# Substitutions in an antibody Fv against the Tbd_2588 MPN domain

The target is the MPN domain of UPF0758 protein Tbd_2588 from Thiobacillus denitrificans.

Target sequence: ALSSPAAVRDYLRLILRDKEYEVFCCVFLNAQNRVIAVEELFRGTLTQTSVYPREIVKRALAHNAAAMILAHNHPSGVNEPSQADRSLTRRLAEALALVDIRVLDHFIIAGASALSFAEAGHL

Starting Fv, numbered sequentially along each chain: VH: EVQLVESGGGLVQPGGSLRLSCAASGFTFSKRRMNWVRQAPGKGLEWVGQIRNKLNSYTTHYAESVKGRFTISRDDSKNSLYLQMNSLKTEDTAVYYCARNFYSVHNTIKYWGQGTTVTVSS VL: DIVMTQTPLSLSVTPGQPASISCKSSQSPLASFASKFLNWVLQKPGQSPQRLIYELSKRDSGVPDRFSGSGSGTDFTLKISRVEAEDVGVYYCMQDLADPTFGQGTKLEIK

All structures and outcomes come from computer predictions of the interface, and none is measured.

## Trial 1: heavy Y103E

What happens when heavy Y103 in CDR-H3 becomes glutamate?

The substitution is predicted to be tolerated, scoring about level with the starting design, which remains the baseline. The tyrosine rests against target A97 and L98 on a helix, while glutamate finds no lasting partner. This hydrophobic contact therefore seems to contribute little.

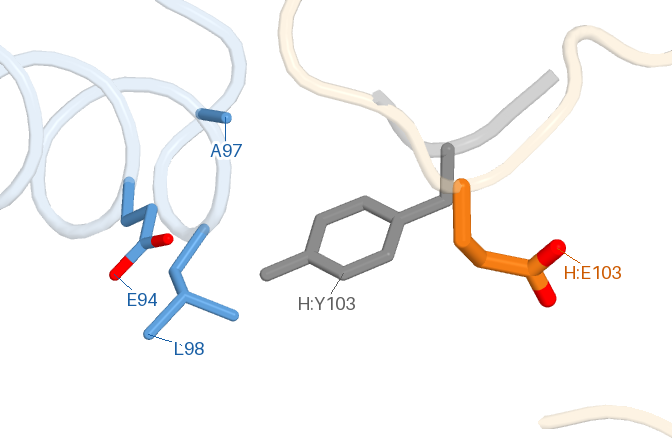
Heavy Y103E near target E94, A97 and L98, with the old side chain gray, the new one orange and target residues blue. Here and below, any dashes link polar atoms that lie close in one sampled model; only those that persist from model to model count as bonds in the text.

## Trial 2: heavy Y103R

How does a positive charge fare at the same position?

Predicted affinity again hardly moves, and the baseline keeps tyrosine. Arginine only grazes target A97 and gives up the packing on target L98. Since either charge can replace the ring, the position appears permissive.

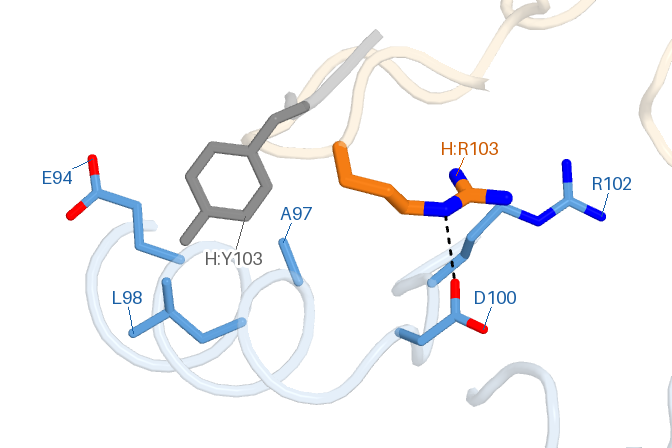
Heavy Y103R with target E94, A97, L98, D100 and R102.

## Trial 3: heavy R52Y

What does tyrosine do in place of heavy R52 in CDR-H2?

Predicted affinity falls steeply, so the baseline stands. The arginine forms a salt bridge with target D100, hydrogen bonds to the backbone of target A65 and D100, and lies against target A66. The variant cannot be placed reliably on the target, plausibly because a neutral ring cannot reproduce that network.

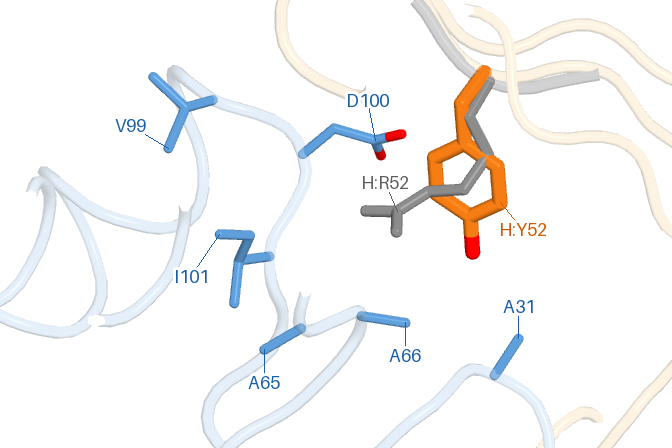
Heavy R52Y laid onto the baseline pose, near target A65, A66 and D100.

## Trial 4: light F33Y

What follows from adding a hydroxyl to light F33 in CDR-L1?

Predicted affinity rises, and light F33Y enters the baseline. Both rings sit against target P5, L104 and D105, but tyrosine trades contact with target F107 for A118 and adds a hydrogen bond to target D105. The likely benefit is a donor for that carboxylate, gained while most of the packing survives.

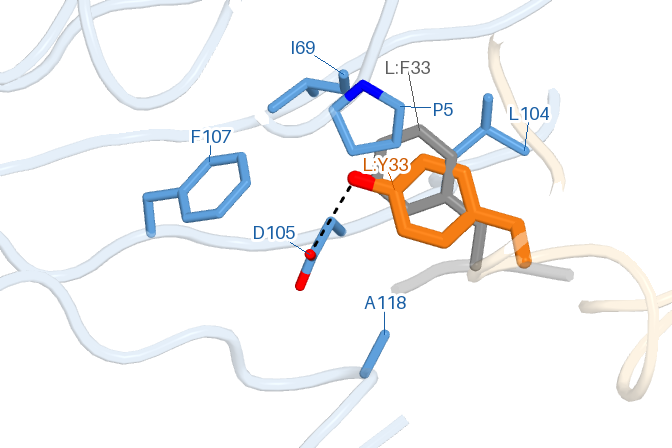
Light F33Y among target P5, L104, D105, F107 and A118.

## Trial 5: heavy R52K

How does lysine, another positive residue, compare with heavy R52?

It scores far below the baseline and is dropped. No dependable binding arrangement emerges to replace arginine's hold on target A65, A66 and D100. With tyrosine also failing, the site probably needs arginine's flat guanidinium group, which combines charge with several widely spaced hydrogen bond donors.

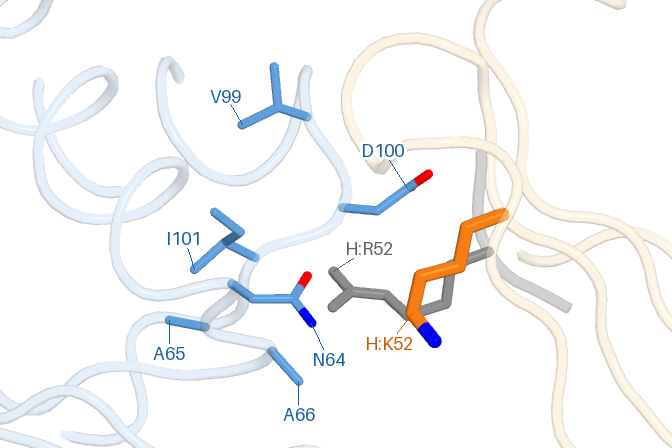
Heavy R52K beside target A65, A66 and D100.

## Trial 6: light D96T

What is the effect of threonine at light D96 in CDR-L3?

The substitution is predicted to be severely damaging, and aspartate stays. Light D96 engages target R102 through a salt bridge and a backbone hydrogen bond. The variant's placement is uncertain, but threonine cannot supply the negative charge, which suggests that the ion pair matters.

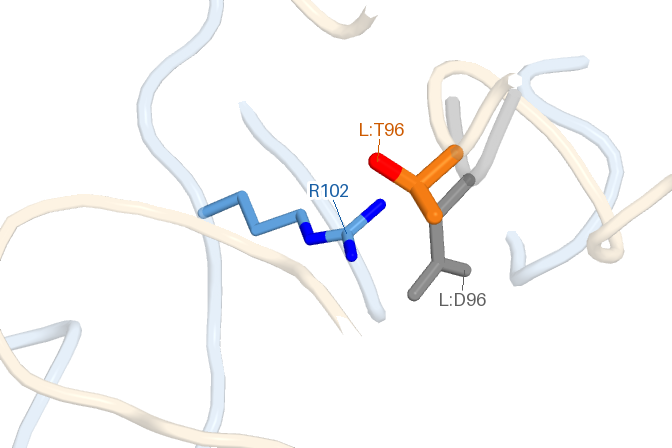
Light D96T superimposed on the baseline pose, with target R102.

## Trial 7: heavy R33Y

How does the design respond to tyrosine at heavy R33 in CDR-H1?

Predicted affinity falls sharply, leaving the baseline unchanged. The arginine presses against target D100 and forms a salt bridge with it, despite lying near the positive target R102. The variant yields no trustworthy pose. A bulky ring may fit poorly here, and this trial cannot separate that from the loss of charge.

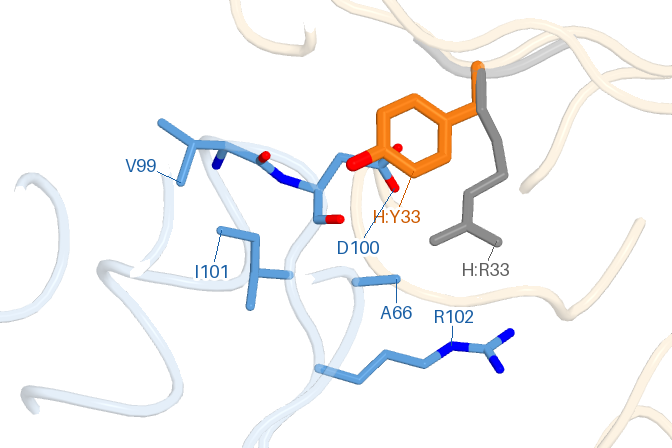
Heavy R33Y laid onto the baseline pose, near target D100 and R102.

## Trial 8: light F37W

What does a larger aromatic ring do at light F37?

Tryptophan is predicted to be advantageous and is carried forward. This CDR-L1 position touches target R102 and L104 both before and after, so no new partner explains the gain. The broader indole may cover the arginine and leucine more fully.

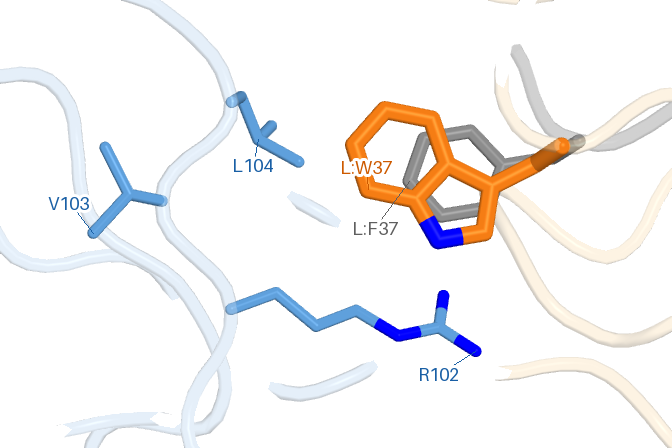
Light F37W with target R102, V103 and L104.

## Trial 9: heavy N107Y, light D96Q and light L97W

How do these substitutions in CDR-H3 and CDR-L3 fare together?

The combination scores far below the baseline and is set aside. In the baseline, all three original residues hydrogen bond to target R102. Light D96 adds its salt bridge, and light L97 also contacts target N33 and L104. The variant has no reliable pose. Losing the aspartate's charge would fit trial 6, but either bulky newcomer could share the blame.

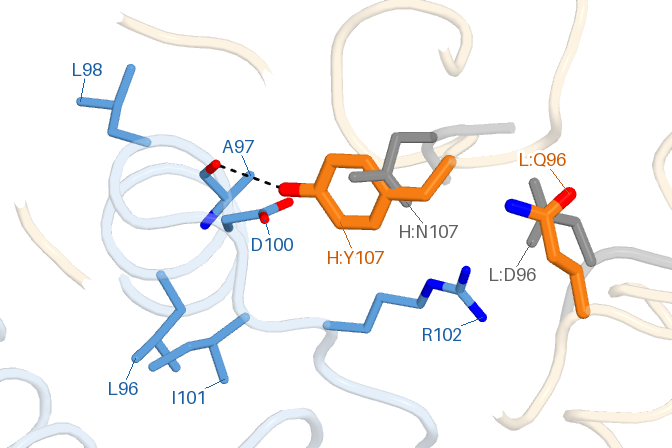
Heavy N107Y and light D96Q near target D100, I101 and R102.

## Trial 10: heavy N53S, heavy F102N and light S32K

What comes of changing CDR-H2, CDR-H3 and CDR-L1 at once?

Predicted affinity rises, and all three substitutions join the baseline. Heavy S53 loses the asparagine's faint contact with target D100, while heavy position 102 has no steady partner in either form. Light S32 only brushes target P5, whereas lysine reaches a salt bridge with target E119, albeit near the positive target R9. That bridge is a plausible source of the gain, though no variant isolates it.

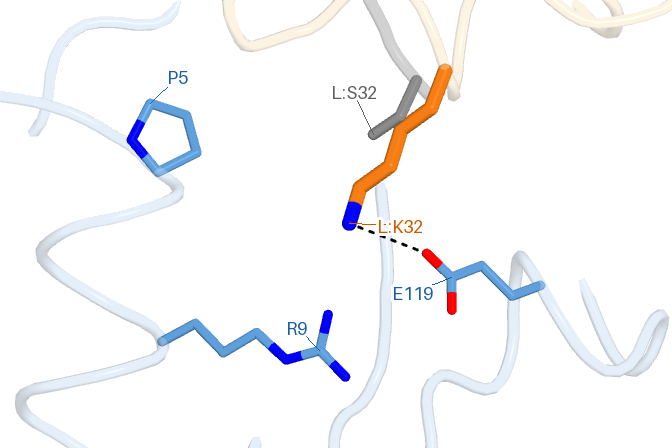
Light S32K with target P5, R9 and E119.

## Trial 11: heavy S104G

What happens when heavy S104 in CDR-H3 loses its side chain?

Predicted affinity holds about steady, and the baseline retains serine. Both residues merely skim target A97, so the side chain seems to offer the interface little.

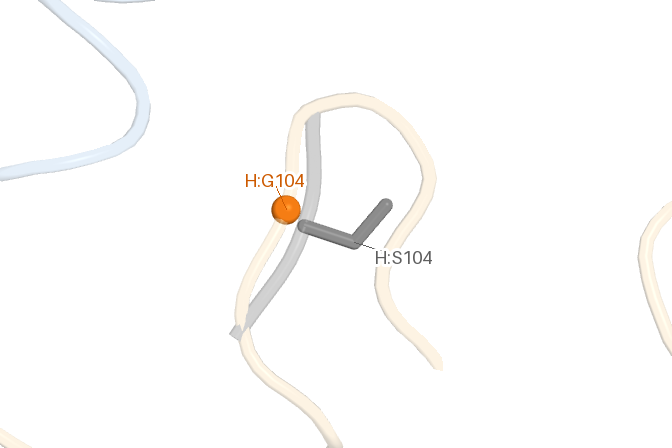
Heavy S104G, with no target residue close enough to draw.

## Trial 12: heavy R33N, N56V and V105W

What is the result of one substitution in each heavy CDR?

The set is predicted to be highly damaging and is not kept. In the baseline, heavy R33 pairs with target D100, heavy N56 hydrogen bonds to the backbone of target V99, and heavy V105 nestles against target A93 and E94. The variant cannot be positioned with confidence. Lost polar contacts or tryptophan crowding the target helix could be responsible, but their effects cannot be separated.

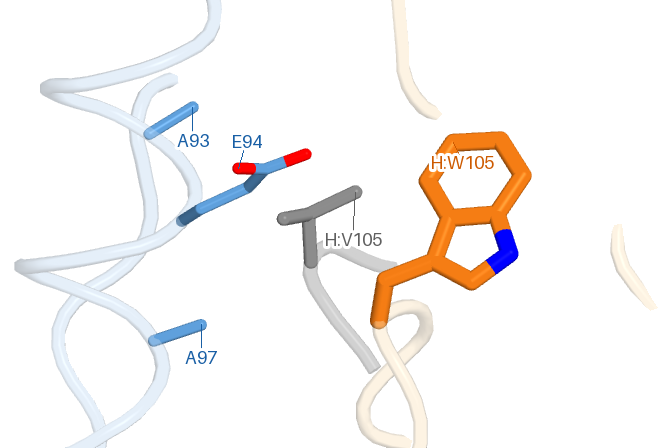
Heavy V105W overlaid on the baseline pose, beside target A93, E94 and A97.

## Trial 13: heavy R33P

How does proline fare at heavy R33?

It is predicted to be tolerated, scoring about the same as the baseline, which keeps arginine. Proline still touches target D100 but cannot form a salt bridge, and heavy R52 loses its bridge to that residue too. However, heavy R32 now pairs with target D100, and the like charge near target R102 is gone. These changes may compensate, suggesting that trial 7 reflects more than a missing charge.

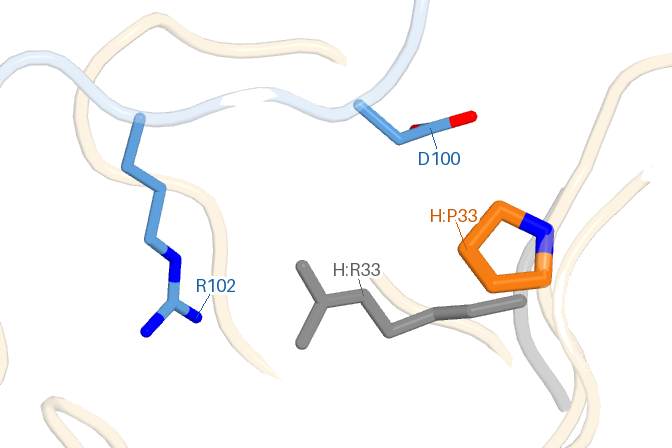
Heavy R33P with target D100 and R102.

## Trial 14: light A34I

What does a larger, branched side chain do at light A34 in CDR-L1?

Isoleucine scores above the baseline and becomes part of it. Neither residue makes a sustained contact with the target, so the contacts do not explain the result. An effect on the shape of the loop bearing light K32 and Y33 is one possibility.

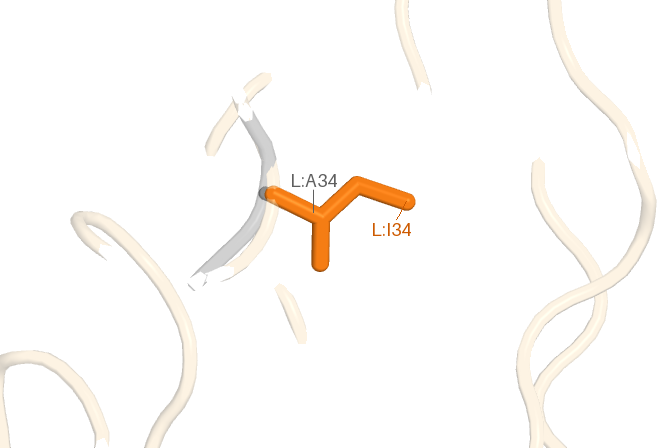
Light A34I, with no target residue near enough to show.

## Trial 15: heavy L55Y, heavy N56V and light K32E

How do two CDR-H2 substitutions combine with a charge reversal in CDR-L1?

Predicted affinity falls, and the baseline stands. Heavy Y55 packs more fully on target L61 and V99 than leucine does. Heavy V56 swaps the hydrogen bond to target V99 for packing on target A66 and D100. Light E32 touches target P5 but forfeits the baseline lysine's salt bridges to target D105 and E119, placing a negative charge near the latter.

Elsewhere, heavy S53 gains hydrogen bonds and packing with target D100, while heavy R52, heavy T59 and light Y33 lose contacts with target A66, N64 and L104, respectively. The charge reversal is a reasonable suspect, although it is not tested alone.

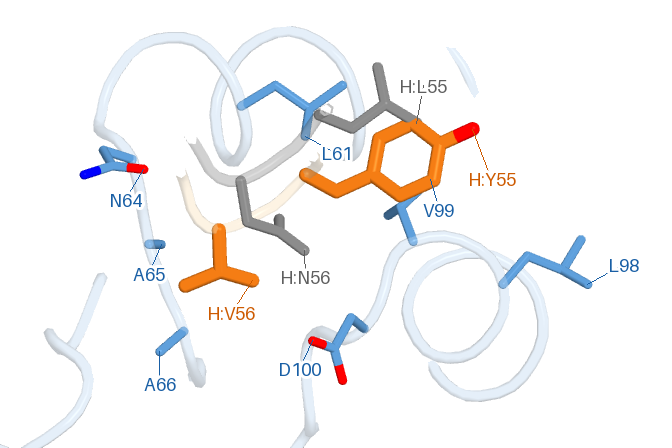
Heavy L55Y and N56V near target L61, A66, V99 and D100.

## Trial 16: heavy T59Q

What changes when heavy T59 in CDR-H2 becomes glutamine?

Predicted affinity is essentially unchanged, so threonine remains. Its hydrogen bond to target N64 gives way to a glancing contact, and light L97 loses a backbone hydrogen bond to target N33. Heavy S57 picks up a hydrogen bond to target N64, which may offset these losses.

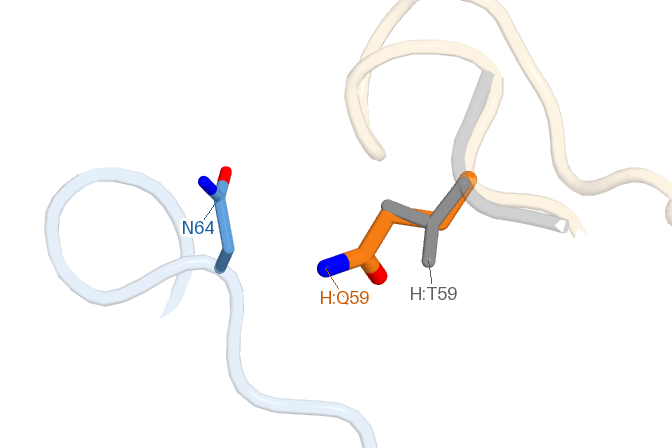
Heavy T59Q beside target N64.

## What this target wants from a binder

The best design is the baseline from trial 14, which scores far above the start and has a confidently predicted interface. It carries heavy N53S and F102N with light S32K, F33Y, A34I and F37W.

Final sequence: VH: EVQLVESGGGLVQPGGSLRLSCAASGFTFSKRRMNWVRQAPGKGLEWVGQIRSKLNSYTTHYAESVKGRFTISRDDSKNSLYLQMNSLKTEDTAVYYCARNNYSVHNTIKYWGQGTTVTVSS VL: DIVMTQTPLSLSVTPGQPASISCKSSQSPLAKYISKWLNWVLQKPGQSPQRLIYELSKRDSGVPDRFSGSGSGTDFTLKISRVEAEDVGVYYCMQDLADPTFGQGTKLEIK

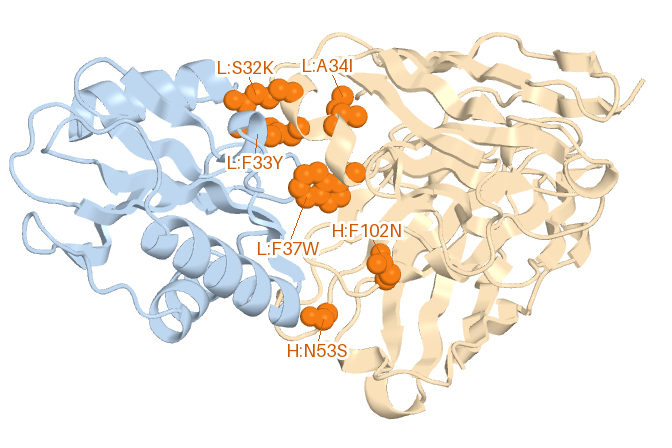
The whole final complex, with the target pale blue, the binder pale orange and side chains that differ from the start as orange spheres.

The predictions favor complementary charges along the target strand bearing D100 and R102: arginine at heavy 52 for the former and aspartate at light 96 for the latter. Hydrogen bonds surround these pairs, from heavy N56 to target V99 and from heavy N107 and light L97 to target R102, although those binder residues are changed only in groups.

In CDR-L1, the predictions prefer tyrosine at light 33, which packs while hydrogen bonding to target D105, and tryptophan at light 37, over target R102 and L104. Lysine at light 32 appears to suit the acidic target D105 and E119, on evidence from combined substitutions. Isoleucine at light 34 is favored without a steady contact.

Heavy 59, 103 and 104 tolerate the replacements tried, and heavy 33 accepts proline. The predictions argue against tyrosine at heavy 33, against replacing heavy R52 even with lysine, against neutralizing light D96 and, more tentatively, against a negative charge at light 32.